The target is the regulatory protein RecX from Bacteroidota, possibly a single domain of it.

Target sequence: MDQEEYRKLLGRMQALCSRSEKCRTDIRKKLEGQEVSPRVAEKILGDLEKESFIDEHRYARAYVNDKGRLQGWGPVKISNMLRTKGISDDIIQLALSQADQNLFSGKLKKSLLLKNKAIKEQDPRKRHARLVRFGLGKGYGYSQIMECLESIKNQLMK

Starting minibinder sequence: MPLSKREEVLRAKDAIERIMRVIPSPQLQQYYEMFQLMLLLDDDDDDEDDGDEAILIFFNEFLGLVQEEAEADDDDDDDDDDRLRRRR

Modelled complex:
Amino acid sequence: MDQEEYRKLLGRMQALCSRSEKCRTDIRKKLEGQEVSPRVAEKILGDLEKESFIDEHRYARAYVNDKGRLQGWGPVKISNMLRTKGISDDIIQLALSQADQNLFSGKLKKSLLLKNKAIKEQDPRKRHARLVRFGLGKGYGYSQIMECLESIKNQLMK
Amino acid sequence: MPLSKREEVLRAKDAIERIMRVIPSPQLQQYYEMFQLMLLLDDDDDDEDDGDEAILIFFNEFLGLVQEEAEADDDDDDDDDDRLRRRR
């Protein structure tokens, strides 16, 4: 790739990063889809990082807030998805710790109360298991779900 | 080639069953009973839950608990030896 082609490619990637947060994996996949060699892709990634067009701490914080607030995902699902994007566990745990502590607990309570009203099952044990399965599917841990269900059990009886 | 999500769920079911035959504990038994109950839930409820995701998250937490119990047993043995030596 000649110098002019490289500069234009870098500029296009910088523009993408300016529109929304990107991680290294996002940019690498984009470049692979454009048949850019791995060597050139890593050089682009290095240049983007040097100028702070990508920053994986910033990416992880934005991801946690977006998925937690807009999609209702719990911290386990968010962590798993960030790992698939190549984000280190240290960065993931820091981003989760920096989130509003009430984000997840408030969302979980609201979601479980709404789910309870929608469950058609009559067997109390099976109703309980459906609530647990629902919370797990949203990306919450079992102990978080059980703690939440205990805290709202009077509201669940309605 | 990575396993499909469905294949991971089947392997998780088999692994939990094998672990419970060899290393039952009261806490693991509680997890196992909830796991069994979730497997009995039918799909005719008008529910768009990701049941496979739920099973995989539950299984990973179960494995973590198994690991913690194994490490606690090793640490207790080592700590007892160290405590005895340090009490002098």
């Amino acid at each position: 790739m000649d110098q002019e082609e490289y500069r234009k490619l870098l500029g296009r990637m910088q523009a993408l990063c300016s529109r929304s947060e990107k991680c290294r994996t996002d940019i690498r996949k984009k470049l692979e889809g454009q048949e850019v060699s791995p060597r050139v892709a890593e050089k682009i990634l290095g240049d983007l990082e040097k100028e702070s067009f990508i920053d994986e701490h910033r990416y992880a914080r934005a991801y946690v807030n977006d998925k937690g607030r807009l999609q209702g995902w719990g911290p386990v699902k968010i962590s798993n998805m960030l790992r698939t994007k190549g984000i280190s566990d240290d960065i993931i745990q820091l981003a989760l710790s920096q989130a509003d502590q009430n984000l997840f607990s408030g969302k979980l309570k609201k979601s479980l109360l709404l789910k309870n009203k929608a469950i058609k099952e009559q067997d109390p044990r099976k109703r309980h298991a459906r609530l647990v399965r629902f919370g797990l599917g949203k990306g919450y841990g079992y102990s978080q779900i059980m703690e939440c269900l205990e805290s709202i059990k009077n509201q669940l009886m309605k | 080639m990575p396993l499909s999500k469905r294949e991971e769920v089947l392997r998780a079911k088999d692994a939990i069953e094998r672990i419970m035959r060899v290393i039952p504990s009261p806490q693991l038994q509680q997890y196992y009973e909830m796991f069994q109950l979730m497997l009995l839930l039918d799909d005719d409820d008008d529910d768009e839950d990701d049941g496979d995701e739920a099973i995989l998250i539950f299984f990973n937490e179960f494995l973590g608990l198994v690991q913690e119990e194994a490490e606690a047993d090793d640490d207790d043995d080592d700590d007892d030896d160290d405590r005895l030596r340090r009490r002098r």

None of these binders has been made or assayed; all structures and binding effects are predictions.

## Step 1: Met34 and Ile57

Changing binder methionine 34 to phenylalanine and isoleucine 57 to valine sends computed binding far down. In the starting design, Met34 rests against target Ala129, Val132 and Tyr142, and Ile57 against target Val76, Leu136 and Gly139. The variant cannot be placed reliably. The ring may crowd its site, or valine may cover too little, but the effects cannot be separated.

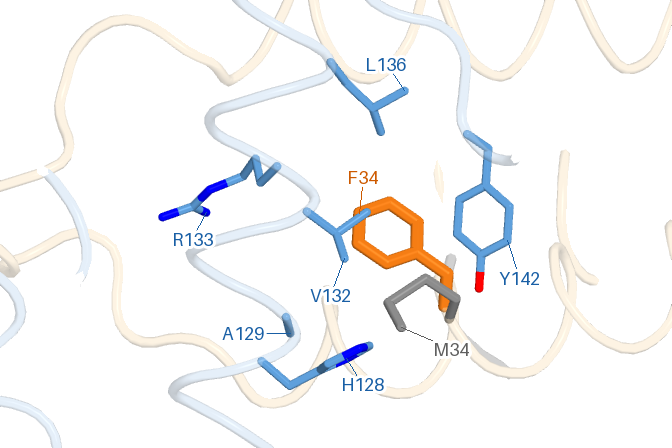
Methionine 34 to phenylalanine near Ala129, Val132 and Tyr142, with the old side chain gray, the new one orange and target residues blue. Each close-up shows one of several predicted models, with close polar atoms joined by dashes; the text counts only contacts that most of the models share.

## Step 2: Leu37 and Met38

With leucine 37 to tyrosine and methionine 38 to alanine, the binder is far inferior by the score. Leu37 originally meets target Arg125 and Ala129, while Met38 lies across target Arg133 and Leu136. No trustworthy complex emerges. Losing methionine's nonpolar reach is a plausible cause, as is tyrosine's bulk.

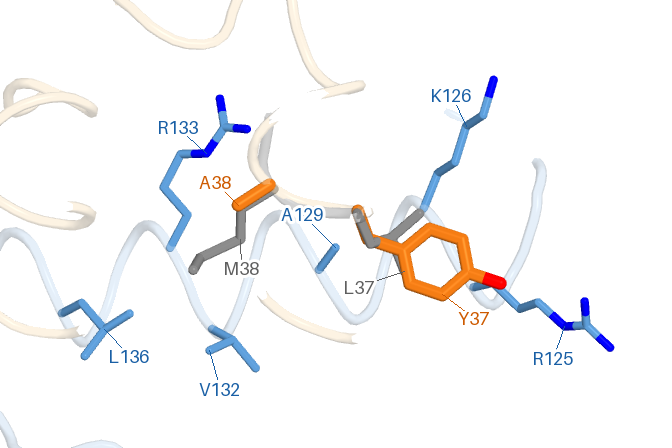
Leucine 37 to tyrosine and methionine 38 to alanine, beside target Arg125, Ala129, Arg133 and Leu136.

## Step 3: Asp45 and Asp49

Aspartate 45 to lysine and aspartate 49 to glutamate leave computed binding about level, so the starting design stays. Loop position 45 has no lasting target contact with either charge. Glu49 keeps aspartate's salt bridge to target Lys115 and its contact with Phe134, but loses the bridge to Arg133, apparently at little cost.

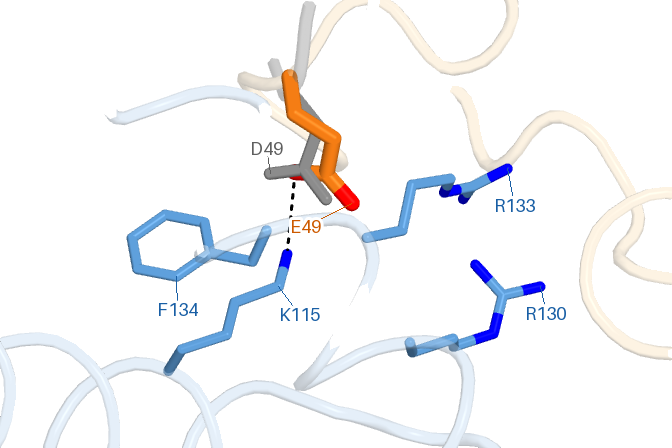
Aspartate 49 to glutamate, with target Lys115, Arg133 and Phe134.

## Step 4: Glu61

Computed binding goes down on changing glutamate 61 to lysine. Glu61, on the binder's third helix, leans on target Tyr142 and hydrogen-bonds to the backbone of Tyr142 and Ser143. Lysine holds no stable contact, probably because its amine cannot accept hydrogen bonds as a carboxylate does. Binder Asp49 also loses its bridge to target Arg133.

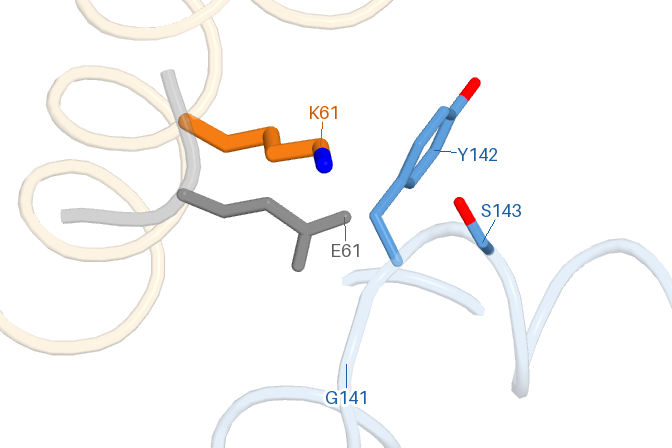
Glutamate 61 to lysine, by target Gly141, Tyr142 and Ser143.

## Step 5: Tyr31 and Asp49

Tyrosine 31 to leucine, together with aspartate 49 to glutamate, is roughly equal by the score and is not kept. Leucine meets target Tyr142, as tyrosine does. Glu49 drifts out of contact, while binder Asp44 gains a salt bridge to target Lys115, suggesting that neighboring acidic residues can stand in for one another.

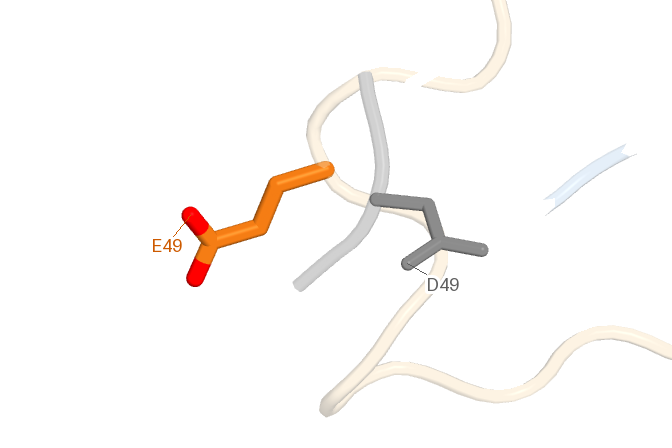
Aspartate 49 to glutamate, with the old binder overlaid on the new pose and no target residue near enough to draw.

## Step 6: Asp45

The replacement of aspartate 45 to tyrosine makes little difference to computed binding, and the starting design remains the best design so far. Aspartate has no regular partner, and the ring only grazes target Lys120. Binder Asp47 gives up its bridges to target Lys115 and Arg133, while binder Asp46 takes over Lys115.

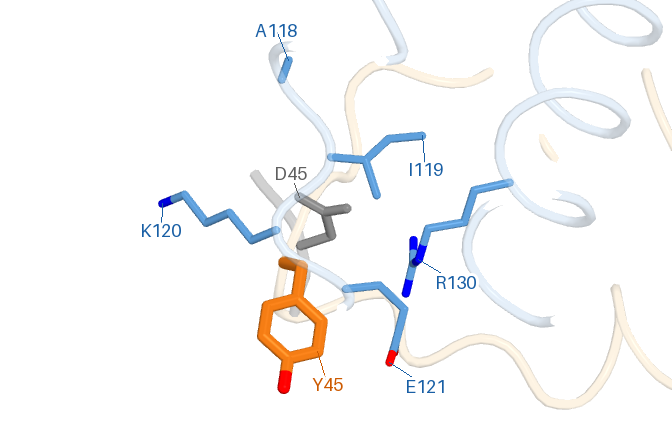
Aspartate 45 to tyrosine, near target Lys120 and Arg130.

## Step 7: Met34

Methionine 34 to glycine is superior by the score and is carried forward. Methionine's contacts with target Ala129, Val132 and Tyr142 shrink to a faint touch on Tyr142. Binder Asp46 again replaces Asp47 at target Lys115. These contacts do not explain the gain, though removing the side chain may let the second helix settle more comfortably.

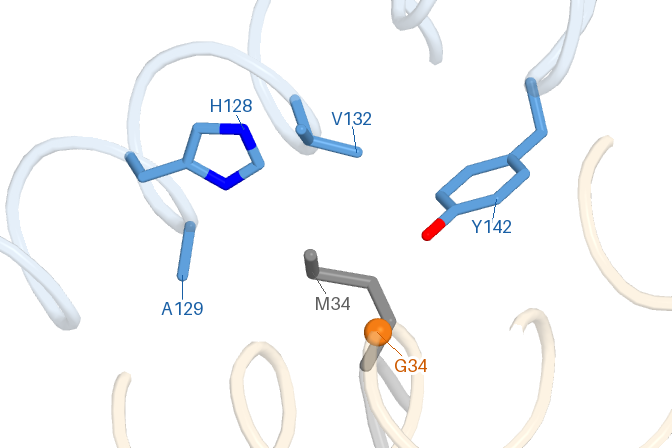
Methionine 34 to glycine, facing target Ala129, Val132 and Tyr142.

## Step 8: Glu61

Changing glutamate 61 to glutamine brings computed binding down. In the best design so far, Glu61 hydrogen-bonds to the backbone of target Tyr142 and Ser143 and to the Ser143 side chain. Glutamine bonds to the backbone of target Tyr140 and Tyr142, letting go of Ser143, and other third-helix contacts fall away. Since size hardly changes, the charged carboxylate seems to matter.

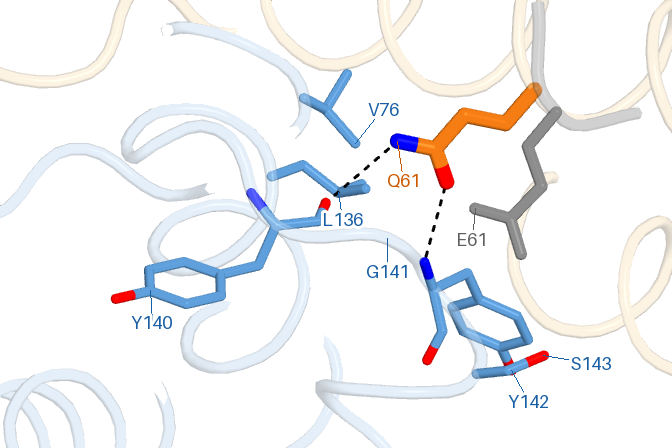
Glutamate 61 to glutamine, with target Tyr140, Tyr142 and Ser143.

## Step 9: Glu61

Glutamate 61 to isoleucine proves far inferior by the score. The network around target Tyr142 and Ser143 gives way to an uncertain placement of the binder. A branched, nonpolar side chain offers no hydrogen bonds, which likely suits this exposed backbone poorly.

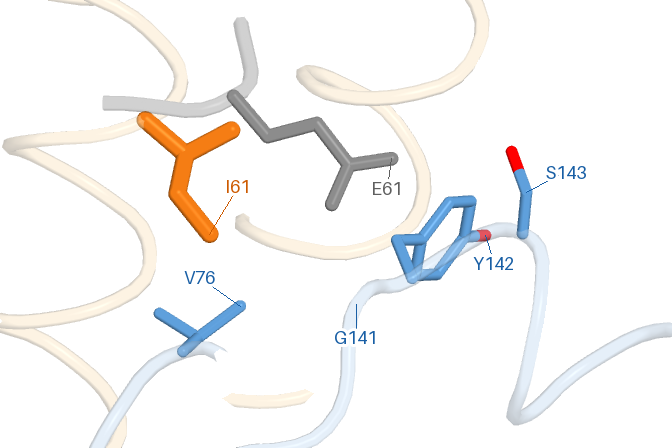
Glutamate 61 to isoleucine, near target Gly141, Tyr142 and Ser143.

## Step 10: Tyr31

Computed binding goes down sharply with tyrosine 31 to glutamate. Both residues contact target Tyr142, but a carboxylate is presumably a poor substitute for an aromatic ring there. Elsewhere, binder Phe58 leaves target Leu136, and binder Glu61 loses its hydrogen bonds to target Ser143.

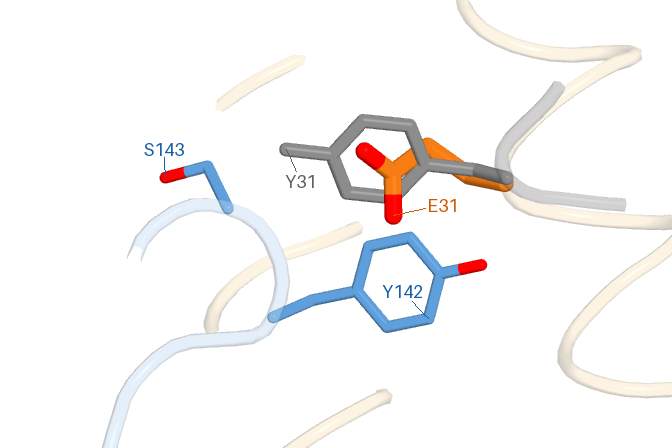
Tyrosine 31 to glutamate, beside target Tyr142 and Ser143.

## Step 11: Leu41

After changing leucine 41 to glutamine, the design is greatly inferior by the score. Leu41 reaches from a binder loop to nestle among target Lys126, Ala129, Arg130 and Arg133. The variant has no dependable bound arrangement. The carbon stems of those basic residues probably form a nonpolar cradle, ill suited to an amide.

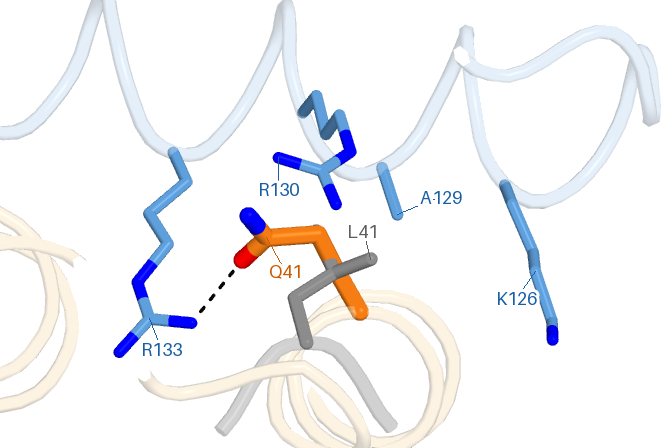
Leucine 41 to glutamine, among target Lys126, Ala129, Arg130 and Arg133.

## Step 12: Tyr31

Tyrosine 31 to leucine, now alone, takes computed binding far down. Leucine still lies against target Tyr142, so the contacts give no explanation. The same replacement is tolerated in step 5, alongside Glu49 and with Met34 present. The ring may matter more once Met34 no longer helps cover Tyr142.

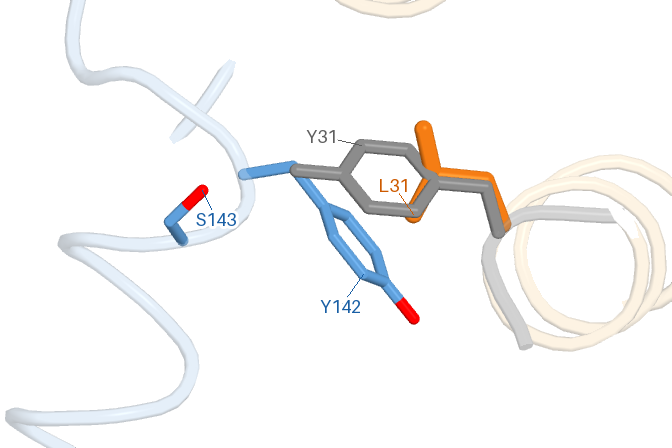
Tyrosine 31 to leucine, beside target Tyr142 and Ser143.

## Step 13: Leu40

By the score, leucine 40 to tyrosine is far inferior. Neither side chain engages the target consistently, yet binder Asp46 and Asp49 lose their salt bridges to target Lys115. The larger residue, at the end of the second helix, may act indirectly by disturbing the acidic loop that follows.

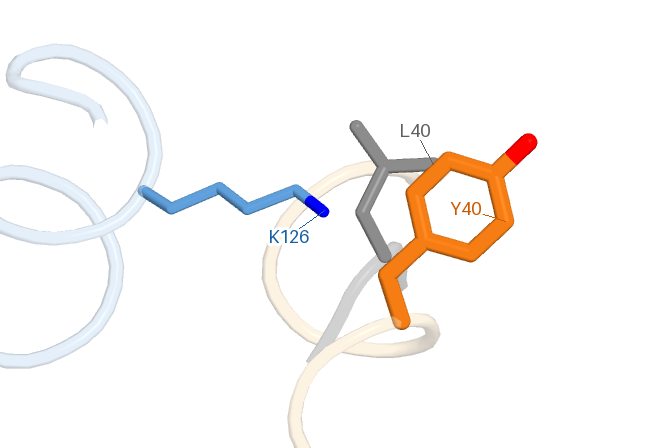
Leucine 40 to tyrosine, near target Lys126.

## Step 14: Leu10 and Gly51

With leucine 10 to glutamate and glycine 51 to alanine, computed binding goes up, and both replacements are kept. Position 10, in the first helix, has no persistent target contact before or after. Gly51 only brushes target Arg133, whereas alanine sits against it. The added methyl may also steady the third helix, although neither replacement can be credited alone.

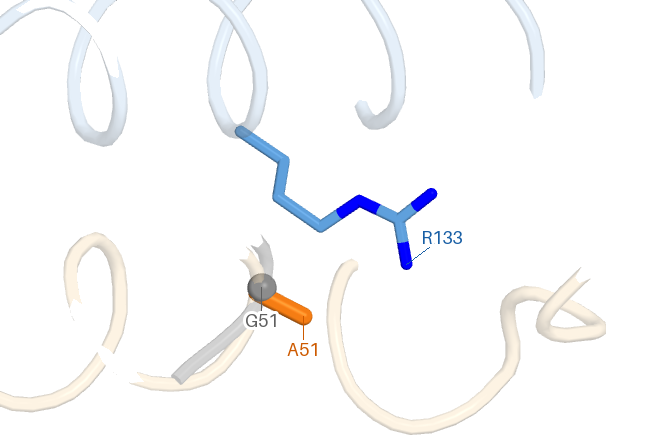
Glycine 51 to alanine, next to target Arg133.

## Step 15: Asp50 and Asn60

Aspartate 50 to glutamate and asparagine 60 to serine are together superior by the score, giving a new best design so far. Asp50 merely skims target Gly137; the longer glutamate forms a salt bridge with target Arg133 and lies against Phe134. Ser60 hydrogen-bonds to target Asn80, where binder Asn60 has no regular partner.

Binder Glu53 also gains a bridge to target Lys77, while binder Asp49 loses its bridges to target Lys115 and Arg133. Either replacement, or both, could account for the gain.

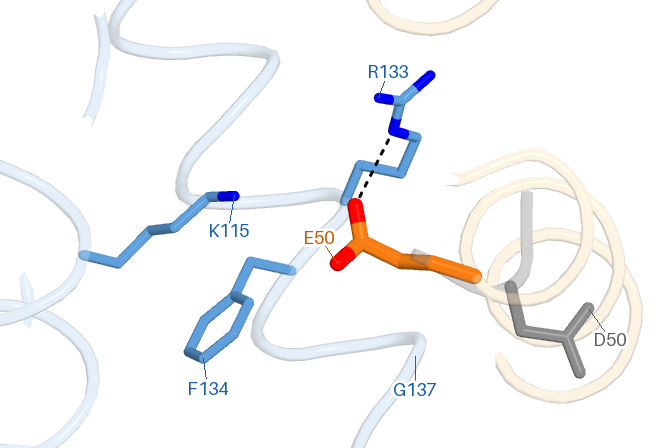
Aspartate 50 to glutamate, with target Arg133, Phe134 and Gly137.

## Step 16: Ile57

Isoleucine 57 to methionine drives computed binding steeply down. Methionine retains the contacts with target Lys77, Leu136 and Gly139 but loses Val76. Isoleucine's compact, branched shape appears to fit this patch in a way that a flexible nonpolar chain does not.

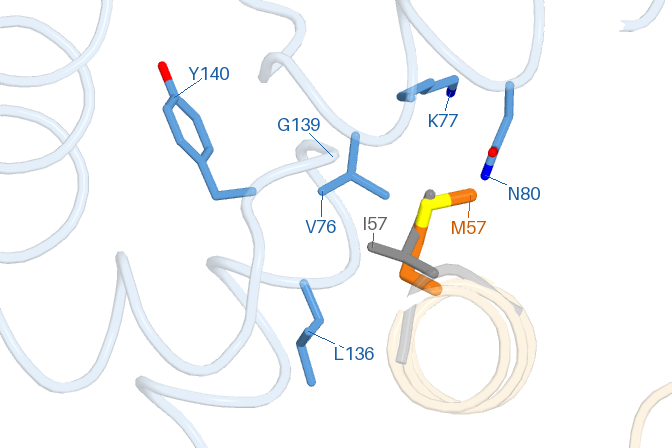
Isoleucine 57 to methionine, among target Val76, Lys77, Leu136 and Gly139.

## Step 17: Asp45

A design carrying aspartate 45 to tryptophan is far inferior by the score. Aspartate lightly touches target Arg130, whereas tryptophan settles onto target Arg133. Binder Glu50 and Ala51 lose their hold on that arginine, and Glu50 also leaves target Phe134. The indole seems to displace more useful partners.

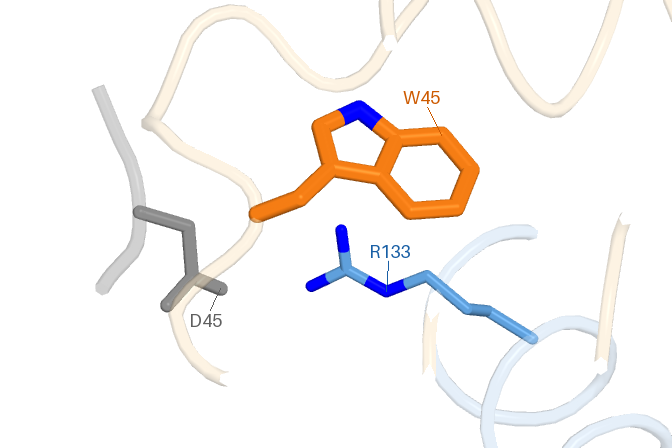
Aspartate 45 to tryptophan at target Arg133, with the old binder overlaid on the new pose.

## Step 18: Leu41 and Asp42

Pairing leucine 41 to serine with aspartate 42 to asparagine sends computed binding far down. Serine scarcely reaches the target residues that surround leucine. Asn42 turns a marginal contact with target Arg130 into a backbone hydrogen bond, but binder Glu50 and Ala51 again lose target Arg133. Loss of leucine's nonpolar bulk would fit step 11, though Asn42 may contribute.

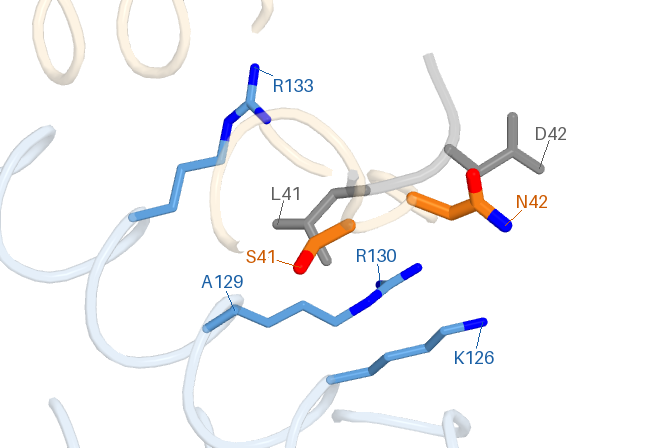
Leucine 41 to serine and aspartate 42 to asparagine, with target Lys126, Ala129, Arg130 and Arg133.

## Resulting design

The overall best design comes from step 15 and is far superior to the start by the score. It carries leucine 10 to glutamate, methionine 34 to glycine, aspartate 50 to glutamate, glycine 51 to alanine and asparagine 60 to serine. Its interface is predicted with confidence.

Final sequence: MPLSKREEVERAKDAIERIMRVIPSPQLQQYYEGFQLMLLLDDDDDDEDEADEAILIFFSEFLGLVQEEAEADDDDDDDDDDRLRRRR

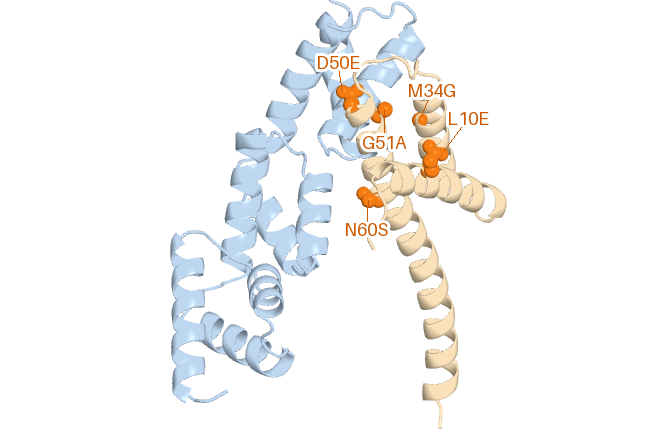
The whole final complex, with the target pale blue, the binder pale orange and side chains that differ from the start as orange spheres.

## What RecX wants from a binder

The predictions favor closely fitted nonpolar side chains: leucine at binder position 41 among target Lys126, Ala129, Arg130 and Arg133, and isoleucine at 57 against target Val76 and Leu136. Beside target Tyr142, they favor tyrosine at 31 combined with glycine at 34. Binder Met38, Ala54 and Phe58 also cover target Leu136, though none is varied alone.

Among polar contacts, the clearest predicted preference is glutamate at 61, hydrogen-bonding to target Tyr142 and Ser143. The favored third helix also sets Glu50 and Ala51 against target Arg133, Glu53 against target Lys77 and Ser60 against target Asn80, with their separate contributions unresolved.

The predictions argue against polar residues at 41, methionine at 57, tyrosine at 40, and lysine, glutamine or isoleucine at 61, as well as leucine or glutamate at 31 once 34 is glycine. Loop position 45 tolerates lysine or tyrosine in the starting background, but tryptophan is best avoided in the final one, where it appears to compete for target Arg133.